A minibinder against nicotinate-nucleotide adenylyltransferase from Vibrionaceae

The binder covers a surface of this nicotinate-nucleotide adenylyltransferase formed by a helix and the loops around it, one from early in the chain and one from near its end. Aromatic, aliphatic and sulfur-containing side chains lie there among polar groups and exposed backbone. The binder is a chain of 65 residues with three helices.

Target sequence: MSEALSKSNDKGSTSVNLKKLDELDVGYHDFAPSIERSVRCTWALNMYIQHVYRVNLSDLLVQKIHNINEALGITVQSIDLNDYKHDFTSSETLNRLIEENEYPKFLWICGLDALKDSHFSGWLRSRLTVRAIRNLRVVFVVDSREDYMEVFCDRRARFYQSTMPLQINTCDSLYTESR

Starting binder sequence: MSFILEILKNTTPRQAFTLAKRLVDIIRESISEEGSEERKELLEEIKEQLKKVFDSRTLKRLFKL

Predicted complex (target, then binder):
Amino acid sequence: MSEALSKSNDKGSTSVNLKKLDELDVGYHDFAPSIERSVRCTWALNMYIQHVYRVNLSDLLVQKIHNINEALGITVQSIDLNDYKHDFTSSETLNRLIEENEYPKFLWICGLDALKDSHFSGWLRSRLTVRAIRNLRVVFVVDSREDYMEVFCDRRARFYQSTMPLQINTCDSLYTESR
Amino acid sequence: MSFILEILKNTTPRQAFTLAKRLVDIIRESISEEGSEERKELLEEIKEQLKKVFDSRTLKRLFKL
Repeated sequence: MSEALSKSNDKGSTSVNLKKLDELDVGYHDFAPSIERSVRCTWALNMYIQHVYRVNLSDLLVQKIHNINEALGITVQSIDLNDYKHDFTSSETLNRLIEENEYPKFLWICGLDALKDSHFSGWLRSRLTVRAIRNLRVVFVVDSREDYMEVFCDRRARFYQSTMPLQINTCDSLYTESR
Repeated sequence: MSFILEILKNTTPRQAFTLAKRLVDIIRESISEEGSEERKELLEEIKEQLKKVFDSRTLKRLFKL
């Protein structure tokens, strides 16, 4: 599976190979919530930019998301944007992590305080919304509701309305607000 | 079908349309003239569920191409 993944991605202007109906976890009549369906929908429905609150990411949930992506031949990585605040345009490491490449990648992005800098947030937004990033799926890990509101909900923010929630199907949201 | 509806309800209207369109397109790509009665039934079921999120004008756009 993993060694052949790059060849299937060559037809990637449509990204059809990862979006085949089979990858939506067969049985559309049975759309019961599950983490596997969430990951498969992330890829099949082109959910390029998502977010999740860190308090809702248990270690077990993270492990499950990693295992599902790996089973599909998808590399999982993470970055903390605070590590790049001073050299983001020239950082070879950061640019390589967010460039489209031959292999699909699921990328956790932490450190949203760095996006309060409009130069950094504008640069990152343009890179993530370039048409050719079809092999990248980003999930922003949000540490607080305040950070979420500043980065994604302020009308002047570069990422204004640019994200959607990662569906993790937590019915215990009775104790937390959902968005 | 509650999973897909939950996703659509937690997105902006433009995002929801884009996601729903992708879903409809995937199902249509899988339909062939001979083997796809099951898929055609699925498309109608999904259309009925999408009525819970979209008005009739938007549904017409989703299913007309």

At the start, the binder's first helix sets Phe3 against the target around Pro33 and Cys41. Its second helix runs across target Ala44, Leu45 and Met164, and its third reaches target Leu21 and Tyr28. All structures and effects on binding described here are computed predictions, not measurements. Each variant makes one replacement in the baseline, the best binder up to that point.

Variant 1. The predicted outcome of tyrosine in place of Phe3 is a loss of binding to the target. From the binder's first helix, either ring lies against target Pro33, Arg37, Ser38, Cys41 and Gln167, while elsewhere binder Arg39 loses touch with target Leu21. The ring keeps its neighbours, so the likely cost is the added hydroxyl, which needs room and is expensive to remove from water. Phe3 stays.

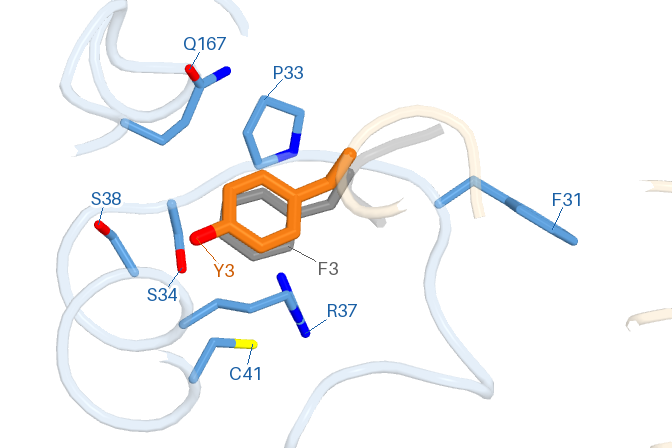
Tyrosine (orange) in place of binder Phe3 (gray), with target residues including Phe31, Pro33, Arg37 and Cys41 in blue. The close-ups each come from a single predicted structure, whose polar contacts are dashed; only those that persist from model to model count as bonds in the text.

Variant 2. Assuming the binder acquires tyrosine in place of Arg22, the complex is expected to be far less stable. The arginine, on the second helix, rests against target Leu45. The variant cannot be placed on the target with confidence, so there are no new contacts to interpret. A rigid ring may fit poorly where a flexible chain lies, but that is conjecture, and the baseline keeps Arg22.

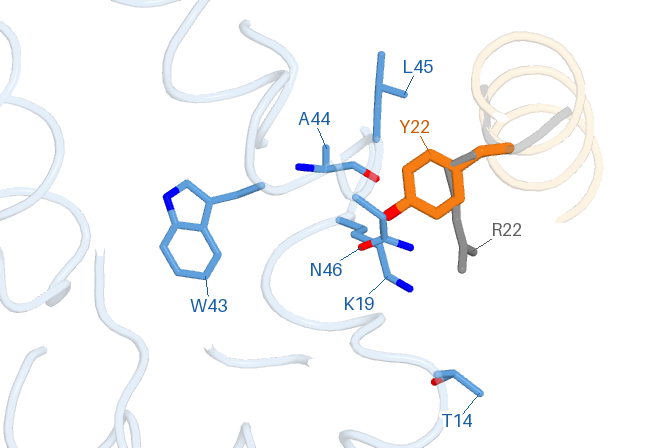
Tyrosine in place of binder Arg22, with the variant laid onto the earlier pose near target Lys19, Trp43, Ala44 and Leu45.

Variant 3. Serine in place of Met1 enhances predicted binding. At the binder's N-terminal tip, methionine leans on target Phe31, whereas serine only grazes target Phe31 and Pro33. Giving up a hydrophobic contact does not explain a gain in itself. A small polar residue may let the neighbouring chain settle better, which would fit the hydrogen bond between the backbones of binder Phe3 and target Phe31 in this design. The variant becomes the baseline, and Ser1 is carried forward.

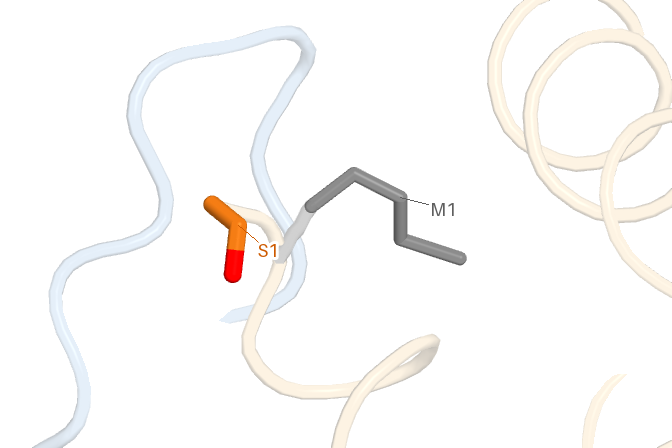
Serine in place of binder Met1, with the old binder laid onto the new pose and no target residue near enough to draw.

Variant 4. With tyrosine in place of Phe3, now alongside Ser1, the target is predicted to be engaged worse than by the baseline. Tyrosine keeps the contacts with target Pro33, Ser38, Cys41 and Gln167. It touches target Phe31 but lacks the backbone hydrogen bond to it, and it leaves target Arg37. Binder Leu19 gains a contact with target Met47, which does not make up the loss. The hydroxyl probably disturbs the seating of the ring, and Phe3 is kept.

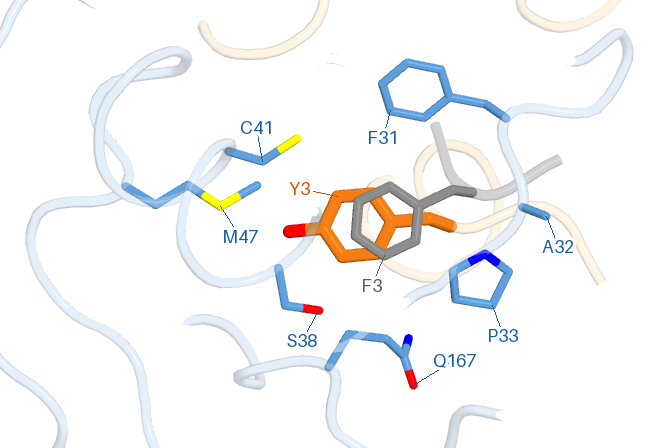
Tyrosine in place of binder Phe3, among target residues including Phe31, Pro33, Cys41 and Met47.

Variant 5. Modelling suggests that, with asparagine in place of Thr12, the binder loses a great deal of affinity. Threonine, in the loop after the first helix, hardly reaches target Gln161; asparagine lies against that residue and hydrogen bonds to its backbone. Binder Ile7 and Leu19 also gain contact with target Met47, but binder Gln15 loses its hydrogen bond to the backbone of target Thr163. That bond may be worth more than the additions, although the contacts alone do not account for so large a drop. Thr12 stays.

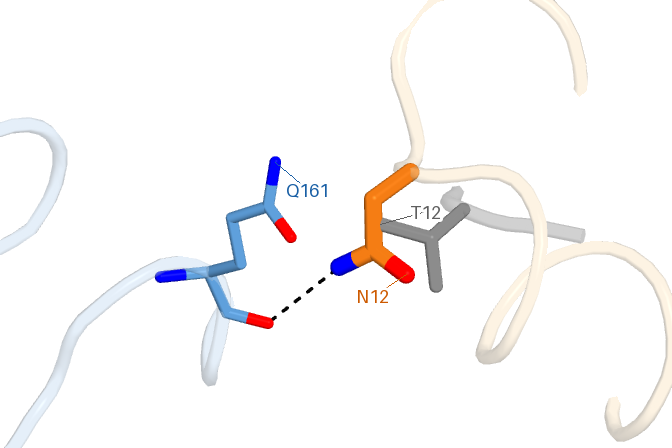
Asparagine in place of binder Thr12, beside target Gln161.

Variant 6. Asparagine in place of Arg22 yields a binder predicted to grip the target less firmly than the baseline does. Both side chains touch target Leu45, but the hydrogen bond moves from the backbone of target Ala44 to that of Leu45. Further along the second helix, binder Ile27 parts from target Leu21. The shorter side chain may seat this helix less well in the present baseline, and the replacement is dropped.

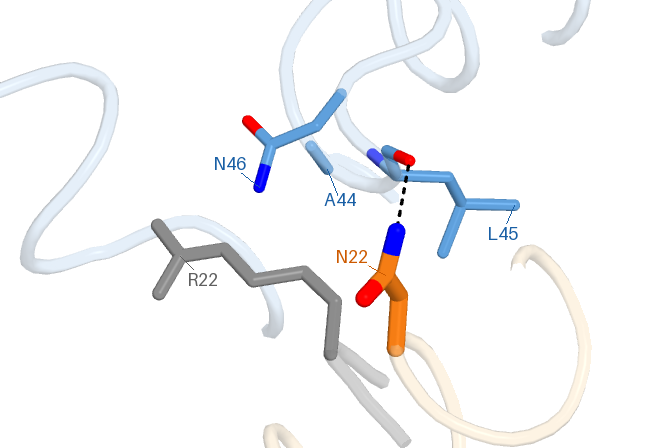
Asparagine in place of binder Arg22, with target Ala44, Leu45 and Asn46.

Variant 7. The computed outcome of aspartate in place of Glu45 is no real change in binding. Glutamate reaches from the third helix to target Tyr28, while the shorter aspartate holds no lasting contact. Binder Gln15 gains a hydrogen bond to the backbone of target Gln161, and binder Arg22 comes near the like charge of target Lys19. These changes may offset one another or may each be minor. The baseline is unchanged.

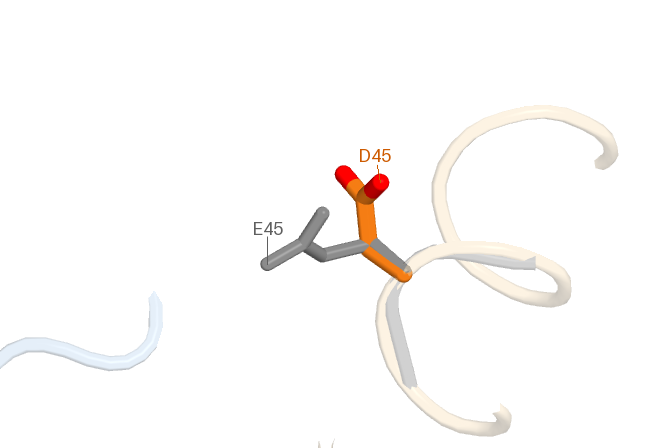
Aspartate in place of binder Glu45, with the old binder laid onto the new pose and no target residue within drawing range.

Variant 8. If the binder takes aspartate in place of Glu29, the complex is expected to be about as stable as before. Neither acid makes a persistent contact with the target from this position on the second helix, which probably explains the tolerance. The pose does shift, bringing binder Ile7 onto target Met47 and taking binder Ile27 off target Leu21, with no clear net benefit. Glu29 stays.

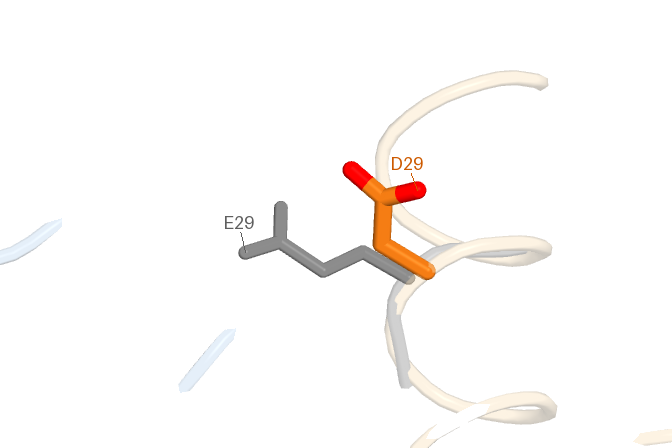
Aspartate in place of binder Glu29, with the old binder superposed on the new pose and no target residue close enough to show.

Variant 9. Glutamate in place of Gln49 preserves predicted binding. Glutamine, on the third helix, touches target Phe31, and glutamate has no regular partner on the target. A charged group plausibly prefers water to an aromatic surface, and the lost contact seems to contribute little. The baseline keeps Gln49.

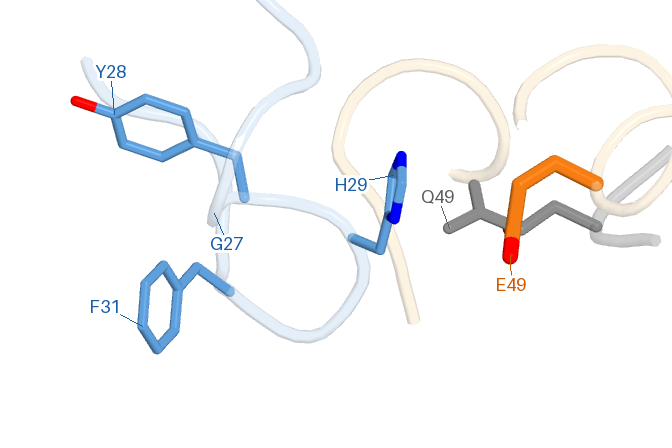
Glutamate in place of binder Gln49, with target Gly27, Tyr28, His29 and Phe31.

Variant 10. With lysine in place of Ser30, the target is modelled as engaged about as well as by the baseline. Serine, on the second helix, sits against target Leu21. Lysine only brushes target Asp22, and binder Ile27 also loses target Leu21. The opposite charges form no salt bridge, so any attraction is probably weak and screened by water. The replacement is not kept.

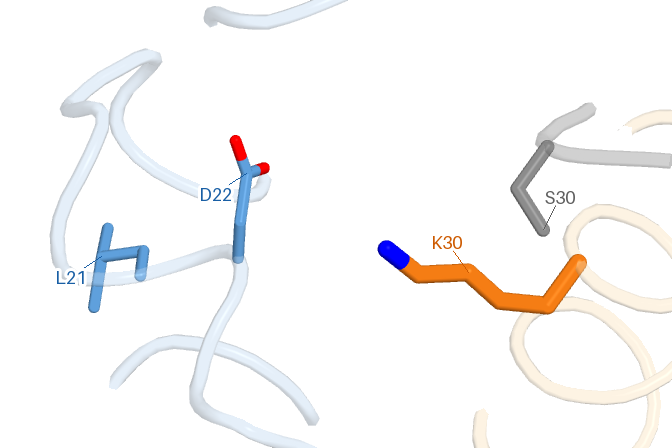
Lysine in place of binder Ser30, near target Leu21 and Asp22.

Variant 11. Modelling suggests that, with serine in place of Asn10, the binder retains its affinity. This loop residue still touches target Pro165 and adds a hydrogen bond to target Gln167. Binder Gln15 gains a bond to the backbone of target Gln161, binder Arg22 a salt bridge with target Asp22, and binder Leu42 a contact with target His29, while binder Ile27 leaves target Leu21. The extra polar contacts bring no clear advantage, perhaps because they replace similar bonds to water. The baseline stands.

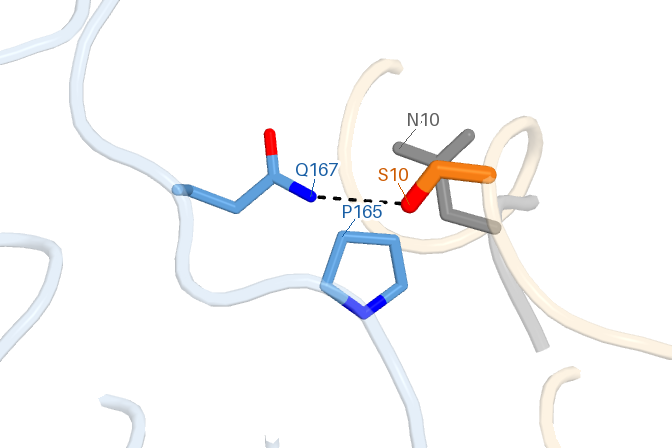
Serine in place of binder Asn10, beside target Pro165 and Gln167.

Variant 12. Valine in place of Glu41 yields a binder expected to grip the target about as firmly as the baseline does. Neither residue keeps in contact with the target from this third-helix position, so the new hydrophobic group apparently has nothing to cover. The contact between binder Ile27 and target Leu21 again disappears without evident cost. Glu41 stays.

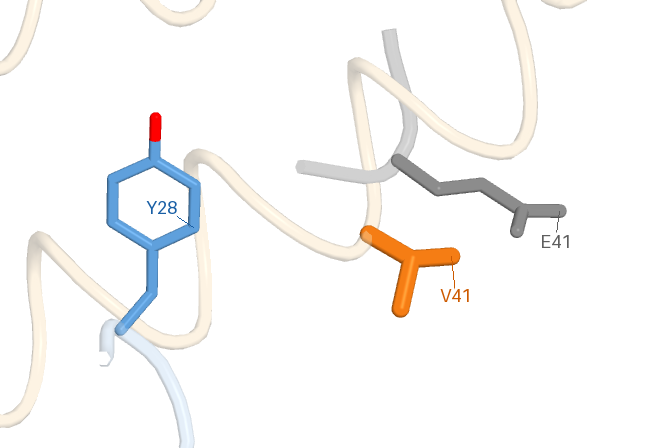
Valine in place of binder Glu41, with target Tyr28.

Variant 13. The predicted outcome of glycine in place of Asn10 is a gain in binding to the target. Asparagine rests on target Pro165, which glycine scarcely meets, and the contacts of the first helix rearrange. Binder Phe3 gives up target Ser38 and Gln167 and reaches target Val26, binder Glu6 meets target Pro33, and binder Ile7 meets target Met47. Glycine lacks a side chain and permits a wide range of backbone angles, so it may let the helix settle onto more hydrophobic surface. This variant, carrying Ser1 and Gly10, becomes the baseline.

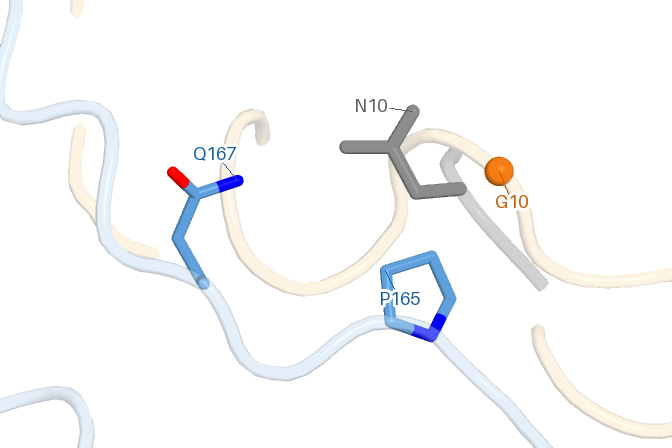
Glycine in place of binder Asn10, beside target Pro165 and Gln167.

Variant 14. Assuming this baseline acquires tyrosine in place of Phe3, the complex is predicted to be less stable. Tyrosine keeps the backbone hydrogen bond with target Phe31 and adds a bond to the backbone of target Arg37, but it loses target Val26. The backbone of binder Lys9 gains a bond to target Gln167, while binder Glu6 stops lying against that residue and binder Ile26 leaves target Lys20 and Leu24. Tyrosine has now fared worse in three backgrounds, which suggests that the site prefers a plain nonpolar ring even when the hydroxyl finds a partner. Phe3 stays.

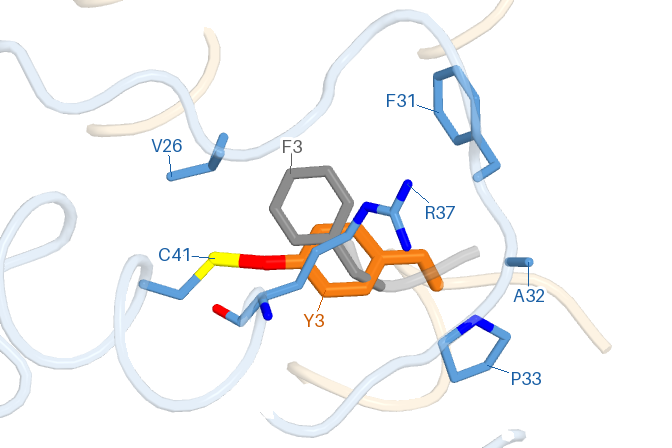
Tyrosine in place of binder Phe3, among target residues including Val26, Phe31, Arg37 and Cys41.

Variant 15. Methionine in place of Ile7 leaves predicted binding much as it is. On the first helix, isoleucine touches target Cys41, Met47 and Gln167, whereas methionine touches target Cys41 and Leu45. Binder Ile26 also loses target Lys20. One hydrophobic arrangement seems to substitute for another, and the baseline keeps Ile7.

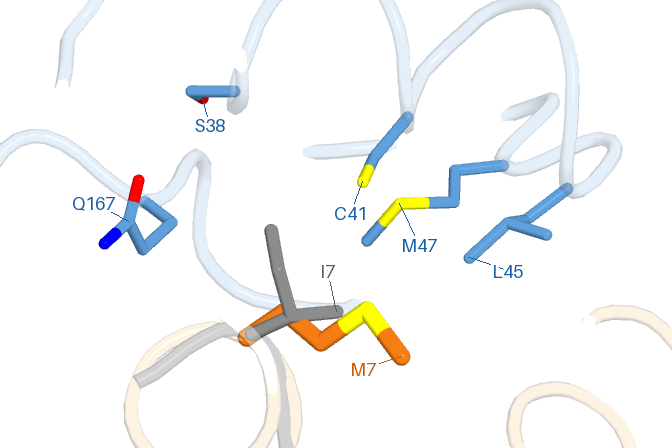
Methionine in place of binder Ile7, with target residues including Cys41, Leu45, Met47 and Gln167.

Variant 16. With asparagine in place of Arg22, now alongside Gly10, the target is predicted to be engaged about as well as by the baseline. As in variant 6, the hydrogen bond moves from the backbone of target Ala44 to that of target Leu45, and the contact with Leu45 survives. In this baseline, however, the arginine lies near the positive charge of target Lys19. Relief of that repulsion may offset the cost of a shorter side chain, which would explain the different outcomes. Arg22 stays.

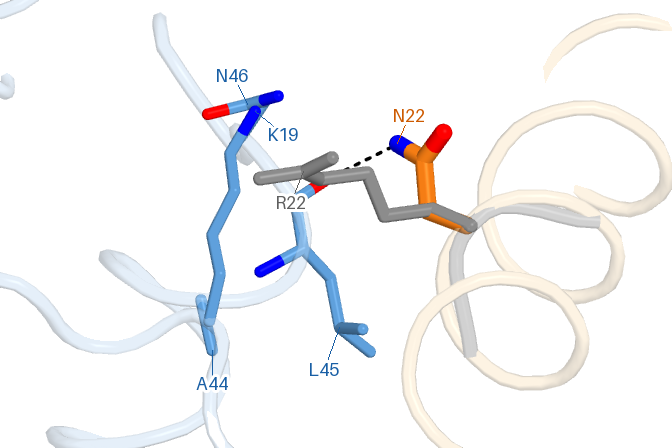
Asparagine in place of binder Arg22, with target Lys19, Ala44, Leu45 and Asn46.

Variant 17. Modelling suggests that, with methionine in place of Leu19, the binder loses affinity. Both residues reach from the second helix to target Met47 and Met164, but the pose shifts. Binder Phe3 trades target Val26 for Ser38, binder Glu6 leaves target Pro33, and binder Gln15 loses its hydrogen bond to the backbone of target Thr163. Part of the rearrangement seen with Gly10 is thus undone. Branched leucine may fix the binder's position better than the longer, more flexible methionine, and Leu19 is kept.

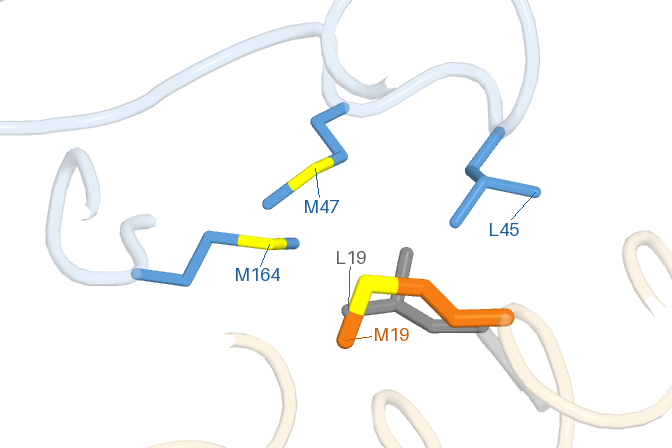
Methionine in place of binder Leu19, with target Leu45, Met47 and Met164.

The best design overall is variant 13, with serine in place of Met1 and glycine in place of Asn10. It is predicted to bind far better than the starting design, and its interface is modelled with confidence.

Final binder sequence: SSFILEILKGTTPRQAFTLAKRLVDIIRESISEEGSEERKELLEEIKEQLKKVFDSRTLKRLFKL

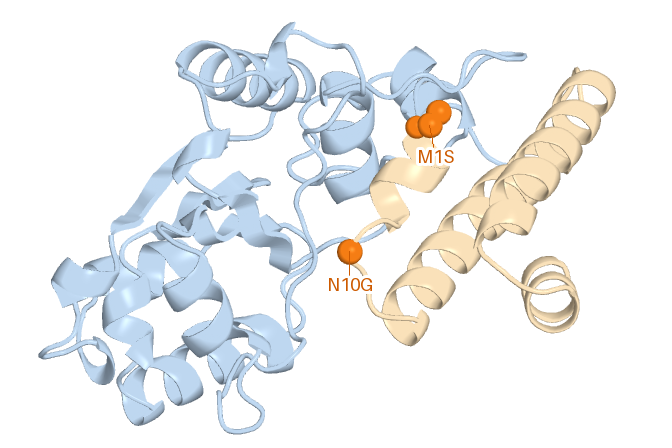
The whole final complex, with the target pale blue, the binder pale orange and the side chains that differ from the start as orange spheres.

The predictions favor a binder that covers this surface with well-fitted nonpolar side chains. Binder position 3 suits phenylalanine, set among target Val26, Phe31, Pro33, Arg37 and Cys41. Position 7 accepts isoleucine or methionine beside target Cys41, while position 19 prefers leucine to methionine against target Met47 and Met164. Binder Ile26 extends the cover to target Leu24 and Ala44, and binder Ile4, Leu42 and Ile46 gather around target Phe31, although no variant tests these four positions.

The favored design also makes hydrogen bonds to the target's backbone, from the backbone of binder Phe3 to target Phe31, from binder Arg22 to target Ala44, and from binder Gln15 to target Thr163. The Gln15 bond looks worth protecting, since both variants that lose it fare worse, though neither isolates its effect. At the edges, the predictions favor serine at binder position 1 and glycine at position 10, where serine brings no gain.

The predictions disfavor tyrosine at binder positions 3 and 22, asparagine at 12 and methionine at 19, and asparagine at 22 is at best neutral. The replacements tried at positions 29, 30, 41, 45 and 49 make little difference. Both predicted gains come from residues that touch the target less than those they replace, so a replacement here is best judged by how the whole binder settles around it.